# Side-chain replacements in a nanobody against a DUF982 protein

The target was a DUF982 domain-containing protein from the Rhizobium/Agrobacterium group.

Target sequence: MESGTNGSNFNLIGWRSSNVTSSIKRVFRPLRFDREGNGCIFIGSVEDAIEFVADSWPVRAGEAYENALQACIDGINDRISPNAVRQILYSSATAAGLHVSE

Starting nanobody, numbered sequentially along the chain: EVQLVESGGGLVRAGGSLRLSCAASLRVIFRLPYRAGWFRQDPGKEREFVAAIDSSDGSTSYPDSVKGRFTISKDNARNAVYLQMNNLKPEDTAVYYCAVELLIPGSGREYYYWGQGTQVTVSS

The two are predicted to dock like this:
Amino acid sequence: MESGTNGSNFNLIGWRSSNVTSSIKRVFRPLRFDREGNGCIFIGSVEDAIEFVADSWPVRAGEAYENALQACIDGINDRISPNAVRQILYSSATAAGLHVSE
Amino acid sequence: EVQLVESGGGLVRAGGSLRLSCAASLRVIFRLPYRAGWFRQDPGKEREFVAAIDSSDGSTSYPDSVKGRFTISKDNARNAVYLQMNNLKPEDTAVYYCAVELLIPGSGREYYYWGQGTQVTVSS
């Protein structure tokens, strides 16, 4: 669907309601990620997951990263369930060599 | 609930400057691969492209009507995209909208977000 702009390839008609009607976080049973050194962090929502993937992923390239990021964005847009995000995040994190546990 | 919010609009005299800001409710969006842009619309006219930036290489694009006067930029630390507008003219009067397209590598699915707009009025 073409937007009619020449300068950026932005799709003006792509302004569809990606507005999520839910005002609460998209929660799921937490995953535990162990950090090098000490401590751990728990990721229990799609919103926290996307920040984790964006900021804390070891290599921001490759299939594991791309799958994790895509799942998080799909979840933010309610295209897949929070539990589906969780499962993909777990498998992608494992593939990337992160220390993740259920 | 991902929402973009523009700010920095207002009334300014011709020749003046304004800086528009675009923020997102999900702040991390501006640290992902994206393209961002500014668009404007006068009542009764079609929406017009104003500026774009690609997050990956920082490349920018402008139509001739604003080239040399407007600059789009990004600031990952502040999770924002800006439009610096210099040497404003009455014909720049419009509602200015921020837009973001997420560019997930390897994805065939793209997501677009638009702000609700901020008014810029340039008086002679």

All structures and binding outcomes here were predicted, and none was measured.

1. Replacing the binder's leucine 32, in CDR1, with proline was predicted to diminish binding greatly. Leu32 had rested against the target's Ile50 and Leu69, whereas the variant could not be placed reliably. Proline probably gave up that hydrophobic contact and may have distorted the loop. The starting nanobody remained the working design.

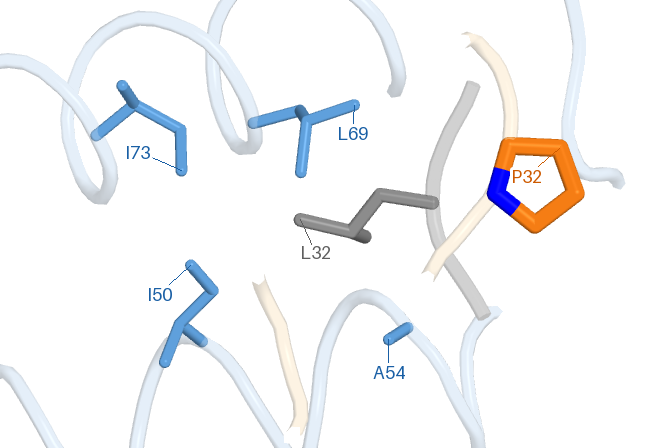
Leucine 32 (gray) to proline (orange), overlaid on the earlier pose, with target Ile50, Ala54, Leu69 and Ile73 in blue. The close-ups each come from a single predicted structure, whose polar contacts are dashed; the discussion ignores those that don't recur across predictions.

2. Alanine 36 to isoleucine, also in CDR1, gave a large predicted loss. Ala36 had only grazed the target's Phe10, and the variant had no dependable pose. A branched side chain may have been too bulky here.

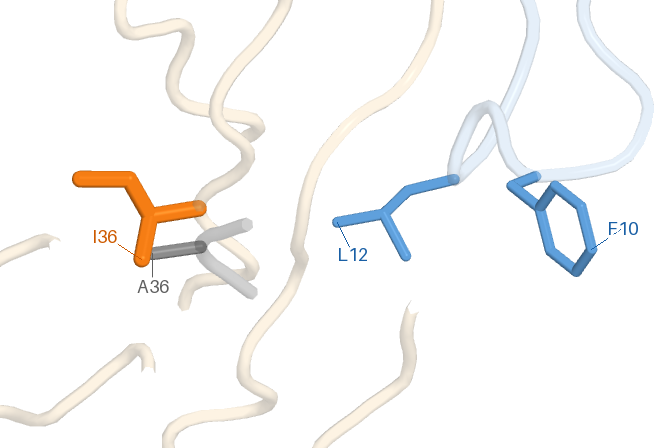
Alanine 36 to isoleucine, with target Phe10 and Leu12.

3. Leucine 102 to tryptophan, in CDR3, came out behind in the prediction. Leu102 had packed against the target's helical Ile73. The variant's placement was uncertain, but the broad indole ring plausibly fitted that surface less well.

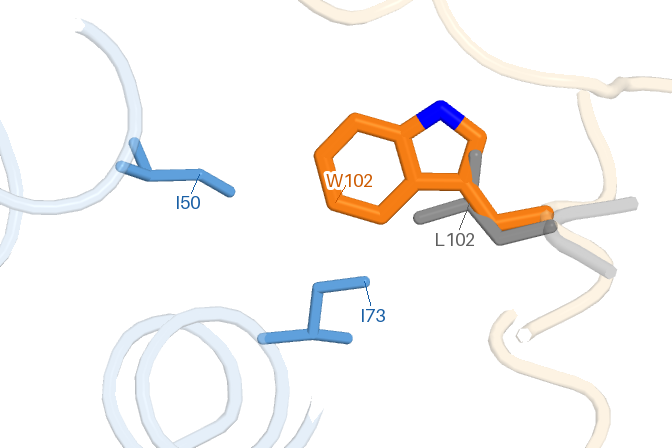
Leucine 102 to tryptophan, with target Ile50 and Ile73.

4. For valine 28 to threonine, in CDR1, the predicted effect was negative. Val28 had lain against the target's Ile50 and Glu51, and no trustworthy pose emerged with threonine. Since the two side chains are similar in shape, exchanging a methyl for a polar hydroxyl was the likely cost.

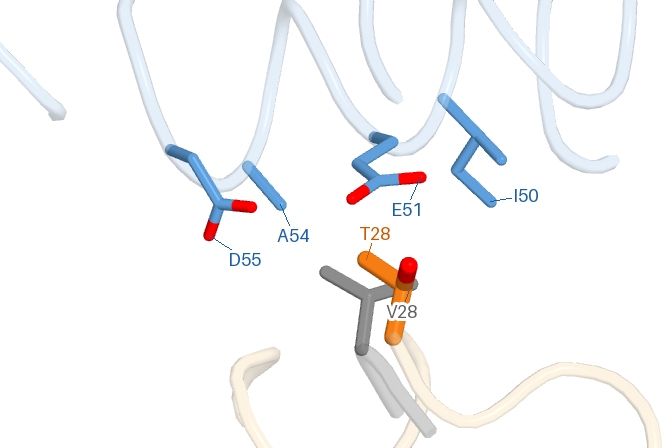
Valine 28 to threonine, with target Ile50, Glu51, Ala54 and Asp55.

5. Arginine 31 to glycine, in CDR1, was inferior by the score. Arg31 had formed a salt bridge with the target's Asp55. Glycine cannot pair with an acid in this way, which may explain why the modelled complex became uncertain.

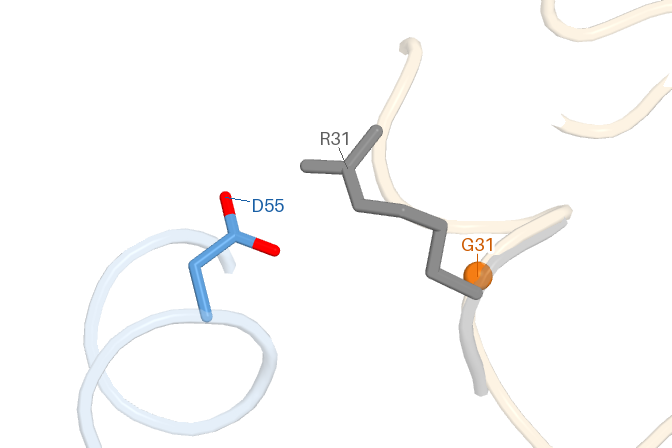
Arginine 31 to glycine, with target Asp55.

6. Glycine 106 to lysine, in CDR3, was predicted to boost binding. Gly106 had scarcely reached the target's Glu66. Lys106 packed against that residue, formed a salt bridge with target Glu63 and hydrogen-bonded to target Asn67. A long, positive side chain appeared to suit this acidic stretch of helix. The pose shifted, separating binder Arg47 from target Leu12. This variant became the working design.

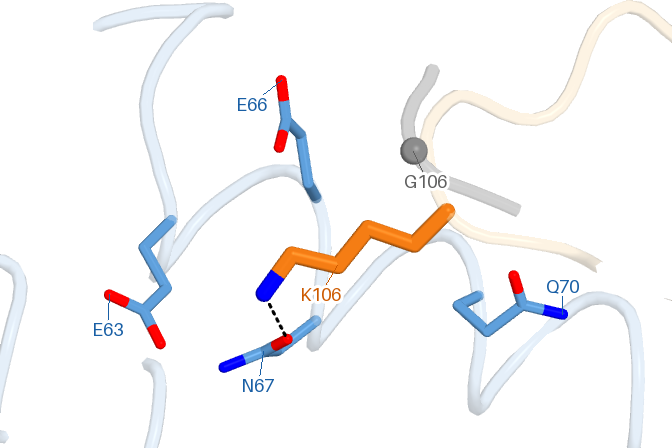
Glycine 106 to lysine, with target Glu63, Glu66, Asn67 and Gln70.

7. Tyrosine 111 to valine and tyrosine 112 to lysine, both in CDR3, together gave a predicted loss. Tyr111 had covered the target's Ile73, Asn77 and Arg79 and hydrogen-bonded to its Asp74, while valine retained only Ile73. Binder Tyr113 also lost its hydrogen bond to target Asn77. Tyr112 had brushed target Trp15, and Lys112 met target Asn11. The missing Tyr111 contacts were a plausible cause, although neither replacement was tested alone.

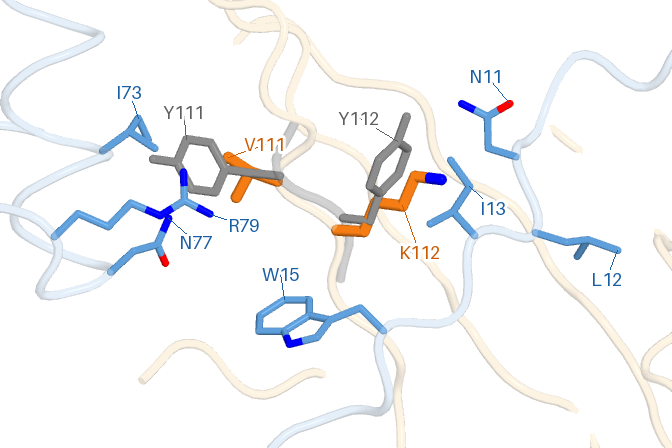
Tyrosine 111 to valine and tyrosine 112 to lysine, with target Asn11, Trp15, Ile73, Asn77 and Arg79.

8. Leucine 103 to isoleucine with isoleucine 104 to methionine, in CDR3, came out ahead in the prediction. Position 103 made no lasting target contact in either form. Met104 kept Ile104's contact with target Ile73 but not with target Gln70, which binder Pro105 picked up as the pose shifted. The loop may have settled better on the helix, though neither replacement could be credited separately. Both entered the working design.

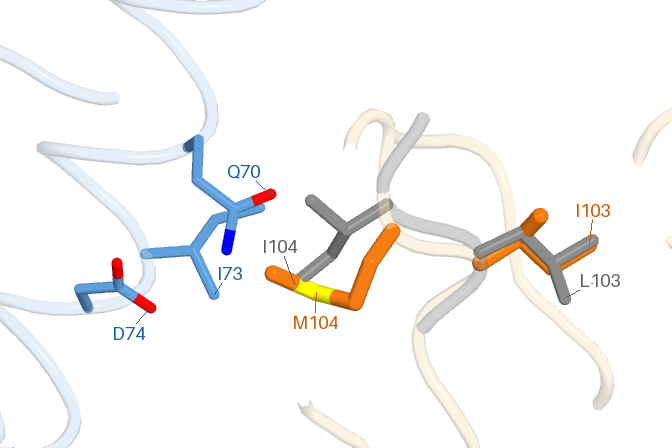
Leucine 103 to isoleucine and isoleucine 104 to methionine, with target Gln70, Ile73 and Asp74.

9. Arginine 31 to glutamate had a strongly negative predicted effect. The binder lost its partner for target Asp55, and no reliable pose was found. Repulsion between the two acids may have added to the cost. Together with step 5, this suggested a need for positive charge here.

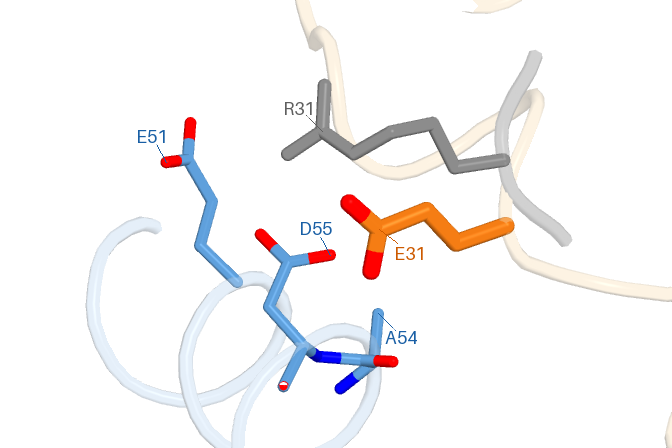
Arginine 31 to glutamate, overlaid on the earlier pose, with target Glu51, Ala54 and Asp55.

10. Arginine 31 to glycine combined with leucine 102 to glycine was far inferior by the score. The binder gave up the side chains that had engaged target Asp55 and Ile73, and its placement became doubtful. Added flexibility in both loops may also have contributed.

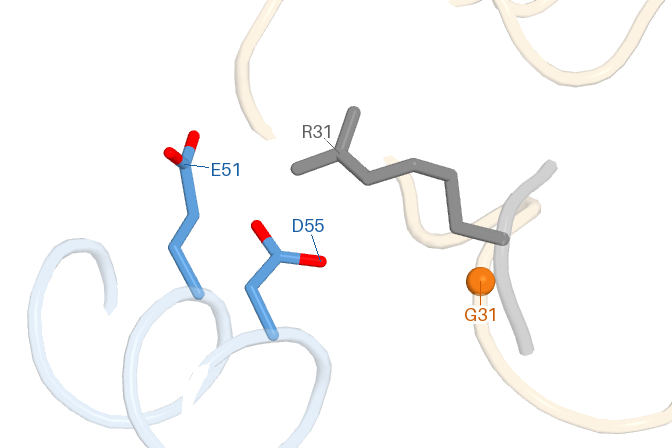
Arginine 31 to glycine, overlaid on the earlier pose, with target Glu51 and Asp55.

11. Leucine 32 to isoleucine gave a predicted gain. In the working design, Leu32 had touched the target's Ile50, Ala54, Leu69 and Ile73. In a shifted pose, Ile32 kept all but Ile50, so the contacts alone did not explain the gain. Its different branching may have fitted this hydrophobic patch better, without the backbone constraint of proline. The replacement was carried forward.

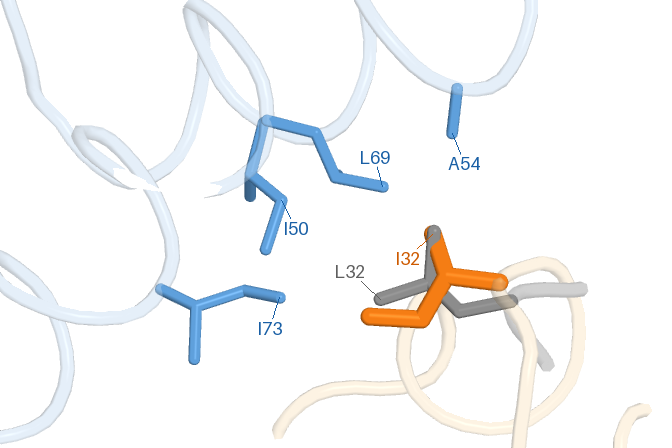
Leucine 32 to isoleucine, with target Ile50, Ala54, Leu69 and Ile73.

12. Valine 28 to threonine with methionine 104 to leucine came out far behind in the prediction. Thr28 still lay against target Ile50 and Glu51. Leu104 kept target Ile73 and gained target Gln70, which binder Pro105 lost, reversing the exchange in step 8. These modest changes did not account for so large a loss. Threonine had been unfavorable alone in step 4, but leucine's share was unknown.

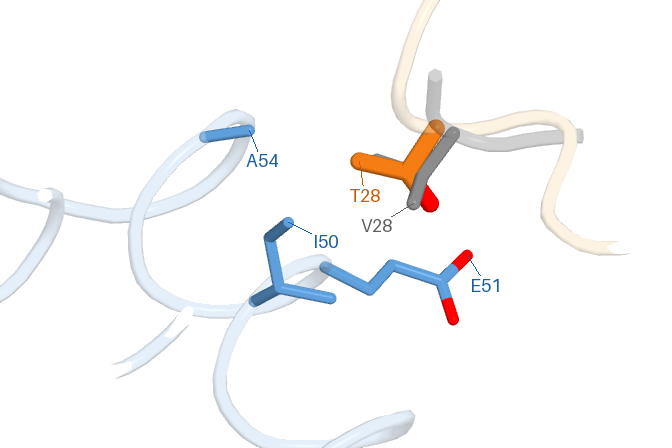
Valine 28 to threonine, with target Ile50, Glu51 and Ala54.

13. Proline 105 to histidine, in CDR3, was predicted to diminish binding. Pro105 had nestled against the target's Glu66, Leu69 and Gln70, whereas histidine made no persistent contact. Binder Ser107 reached target Gln70, apparently without making up for the compact, rigid proline ring.

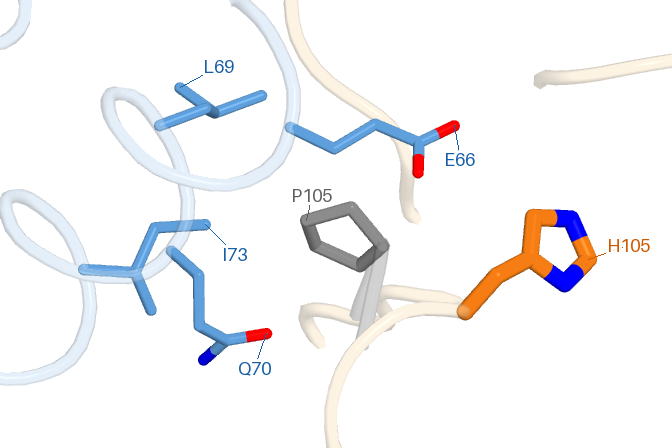
Proline 105 to histidine, with target Glu66, Leu69, Gln70 and Ile73.

14. Tyrosine 112 to tryptophan came out about level in the prediction. Tyr112 had touched target Asn11, and the larger ring also reached target Phe10 and Gly14. Binder Gln3 and Arg35 gained contacts with target Asn19 and Phe10, respectively. The contacts did not explain why this broader footprint brought no benefit, and the working design kept tyrosine.

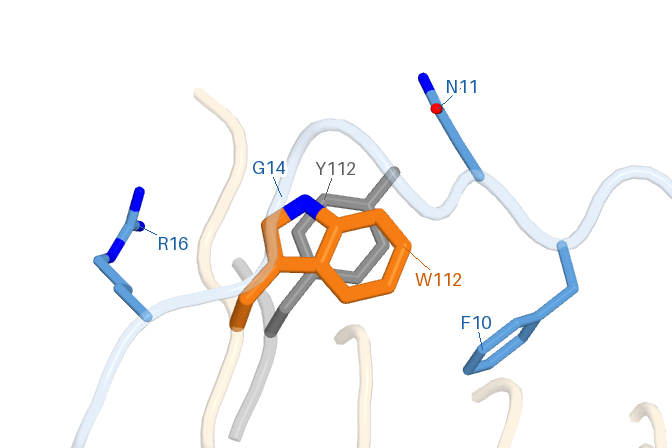
Tyrosine 112 to tryptophan, with target Phe10, Asn11, Gly14 and Arg16.

15. Alanine 99 to methionine with tyrosine 111 to tryptophan, both in CDR3, produced a large predicted loss. Met99 lacked alanine's contact with target Phe10. Trp111 preserved the packing with target Ile73 and Asn77 and the hydrogen bond to target Asp74, but lost target Arg79. The pose moved, and binder Pro105 left target Gln70. Extra bulk at either position might have been responsible.

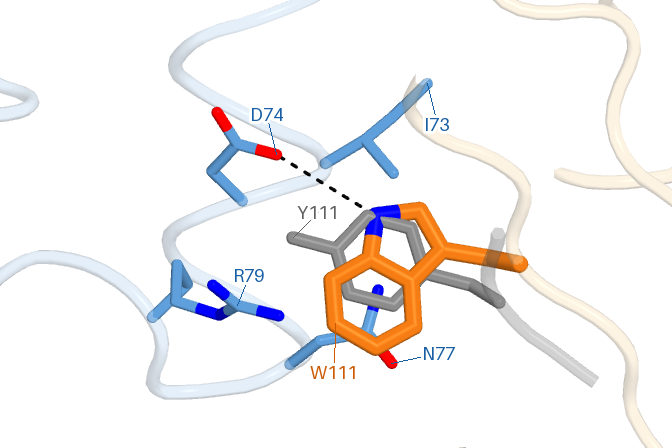
Tyrosine 111 to tryptophan, with target Ile73, Asp74, Asn77 and Arg79.

16. For glutamate 101 to valine, in CDR3, the predicted effect was roughly neutral. Valine lost glutamate's contact with target Phe10. Binder Met104 and Ser107 gained contacts with target Gln70, while binder Pro105 and Tyr111 lost target Leu69 and Arg79, respectively. These changes may have cancelled out, and glutamate was retained.

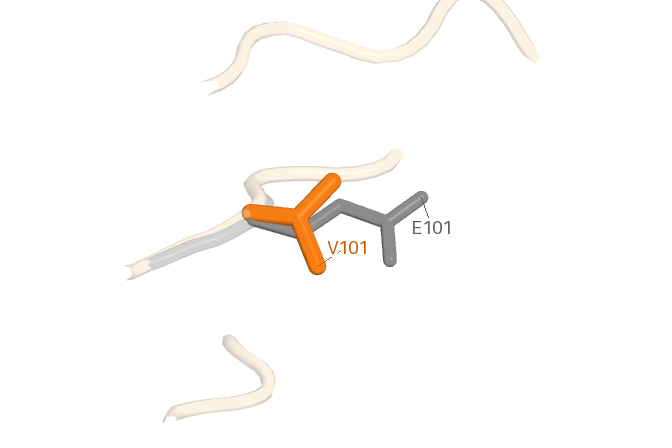
Glutamate 101 to valine, with the old binder overlaid on the new pose and no target residue near enough to draw.

17. Glutamate 101 to arginine with proline 105 to glutamate was inferior by the score. Arg101 still touched target Phe10. Glu105 lost proline's packing and brought a negative charge near target Glu66, while binder Lys106 lost its contacts with target Gln70. Repulsion and poorer packing at position 105 were plausible causes, the latter consistent with step 13, but the two replacements were not separated.

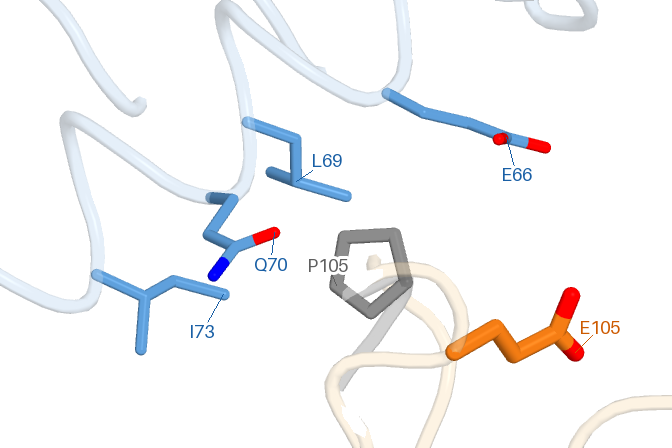
Proline 105 to glutamate, with target Glu66, Leu69, Gln70 and Ile73.

The best design overall was the working design from step 11, combining leucine 32 to isoleucine, leucine 103 to isoleucine, isoleucine 104 to methionine and glycine 106 to lysine. It came out far ahead of the starting nanobody in the prediction, with moderate confidence in its modelled interface.

Final sequence: EVQLVESGGGLVRAGGSLRLSCAASLRVIFRIPYRAGWFRQDPGKEREFVAAIDSSDGSTSYPDSVKGRFTISKDNARNAVYLQMNNLKPEDTAVYYCAVELIMPKSGREYYYWGQGTQVTVSS

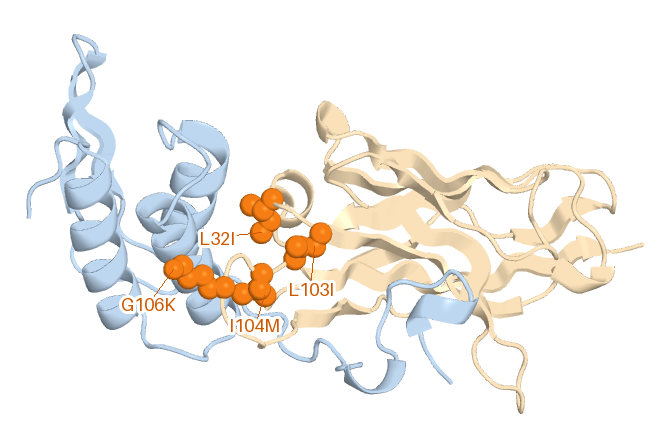
The final complex, with the target pale blue, the binder pale orange and the replaced side chains as orange spheres.

The predictions favored a binder that covered the target's hydrophobic helical surface and paired positive charges with the surrounding acids. In CDR1, this meant valine at 28 against target Ile50, isoleucine at 32 against target Ala54, Leu69 and Ile73, and arginine at 31 for target Asp55.

In CDR3, they favored Leu102 and Met104, the latter introduced with Ile103, against target Ile73, along with a compact proline at 105 and lysine at 106 for target Glu63 and Asn67. Binder Tyr111 supplied both aromatic packing and a hydrogen bond to target Asp74, which also paired with the binder's unvaried Arg109. Binder positions 101 and 112 appeared more tolerant.

The predictions argued against removing or reversing the binder's charge at 31, and against threonine at 28, proline at 32, added bulk at 36 or 102, and loss of Pro105. Replacing Ala99 or Tyr111 was also disfavored, though on the evidence of paired replacements only.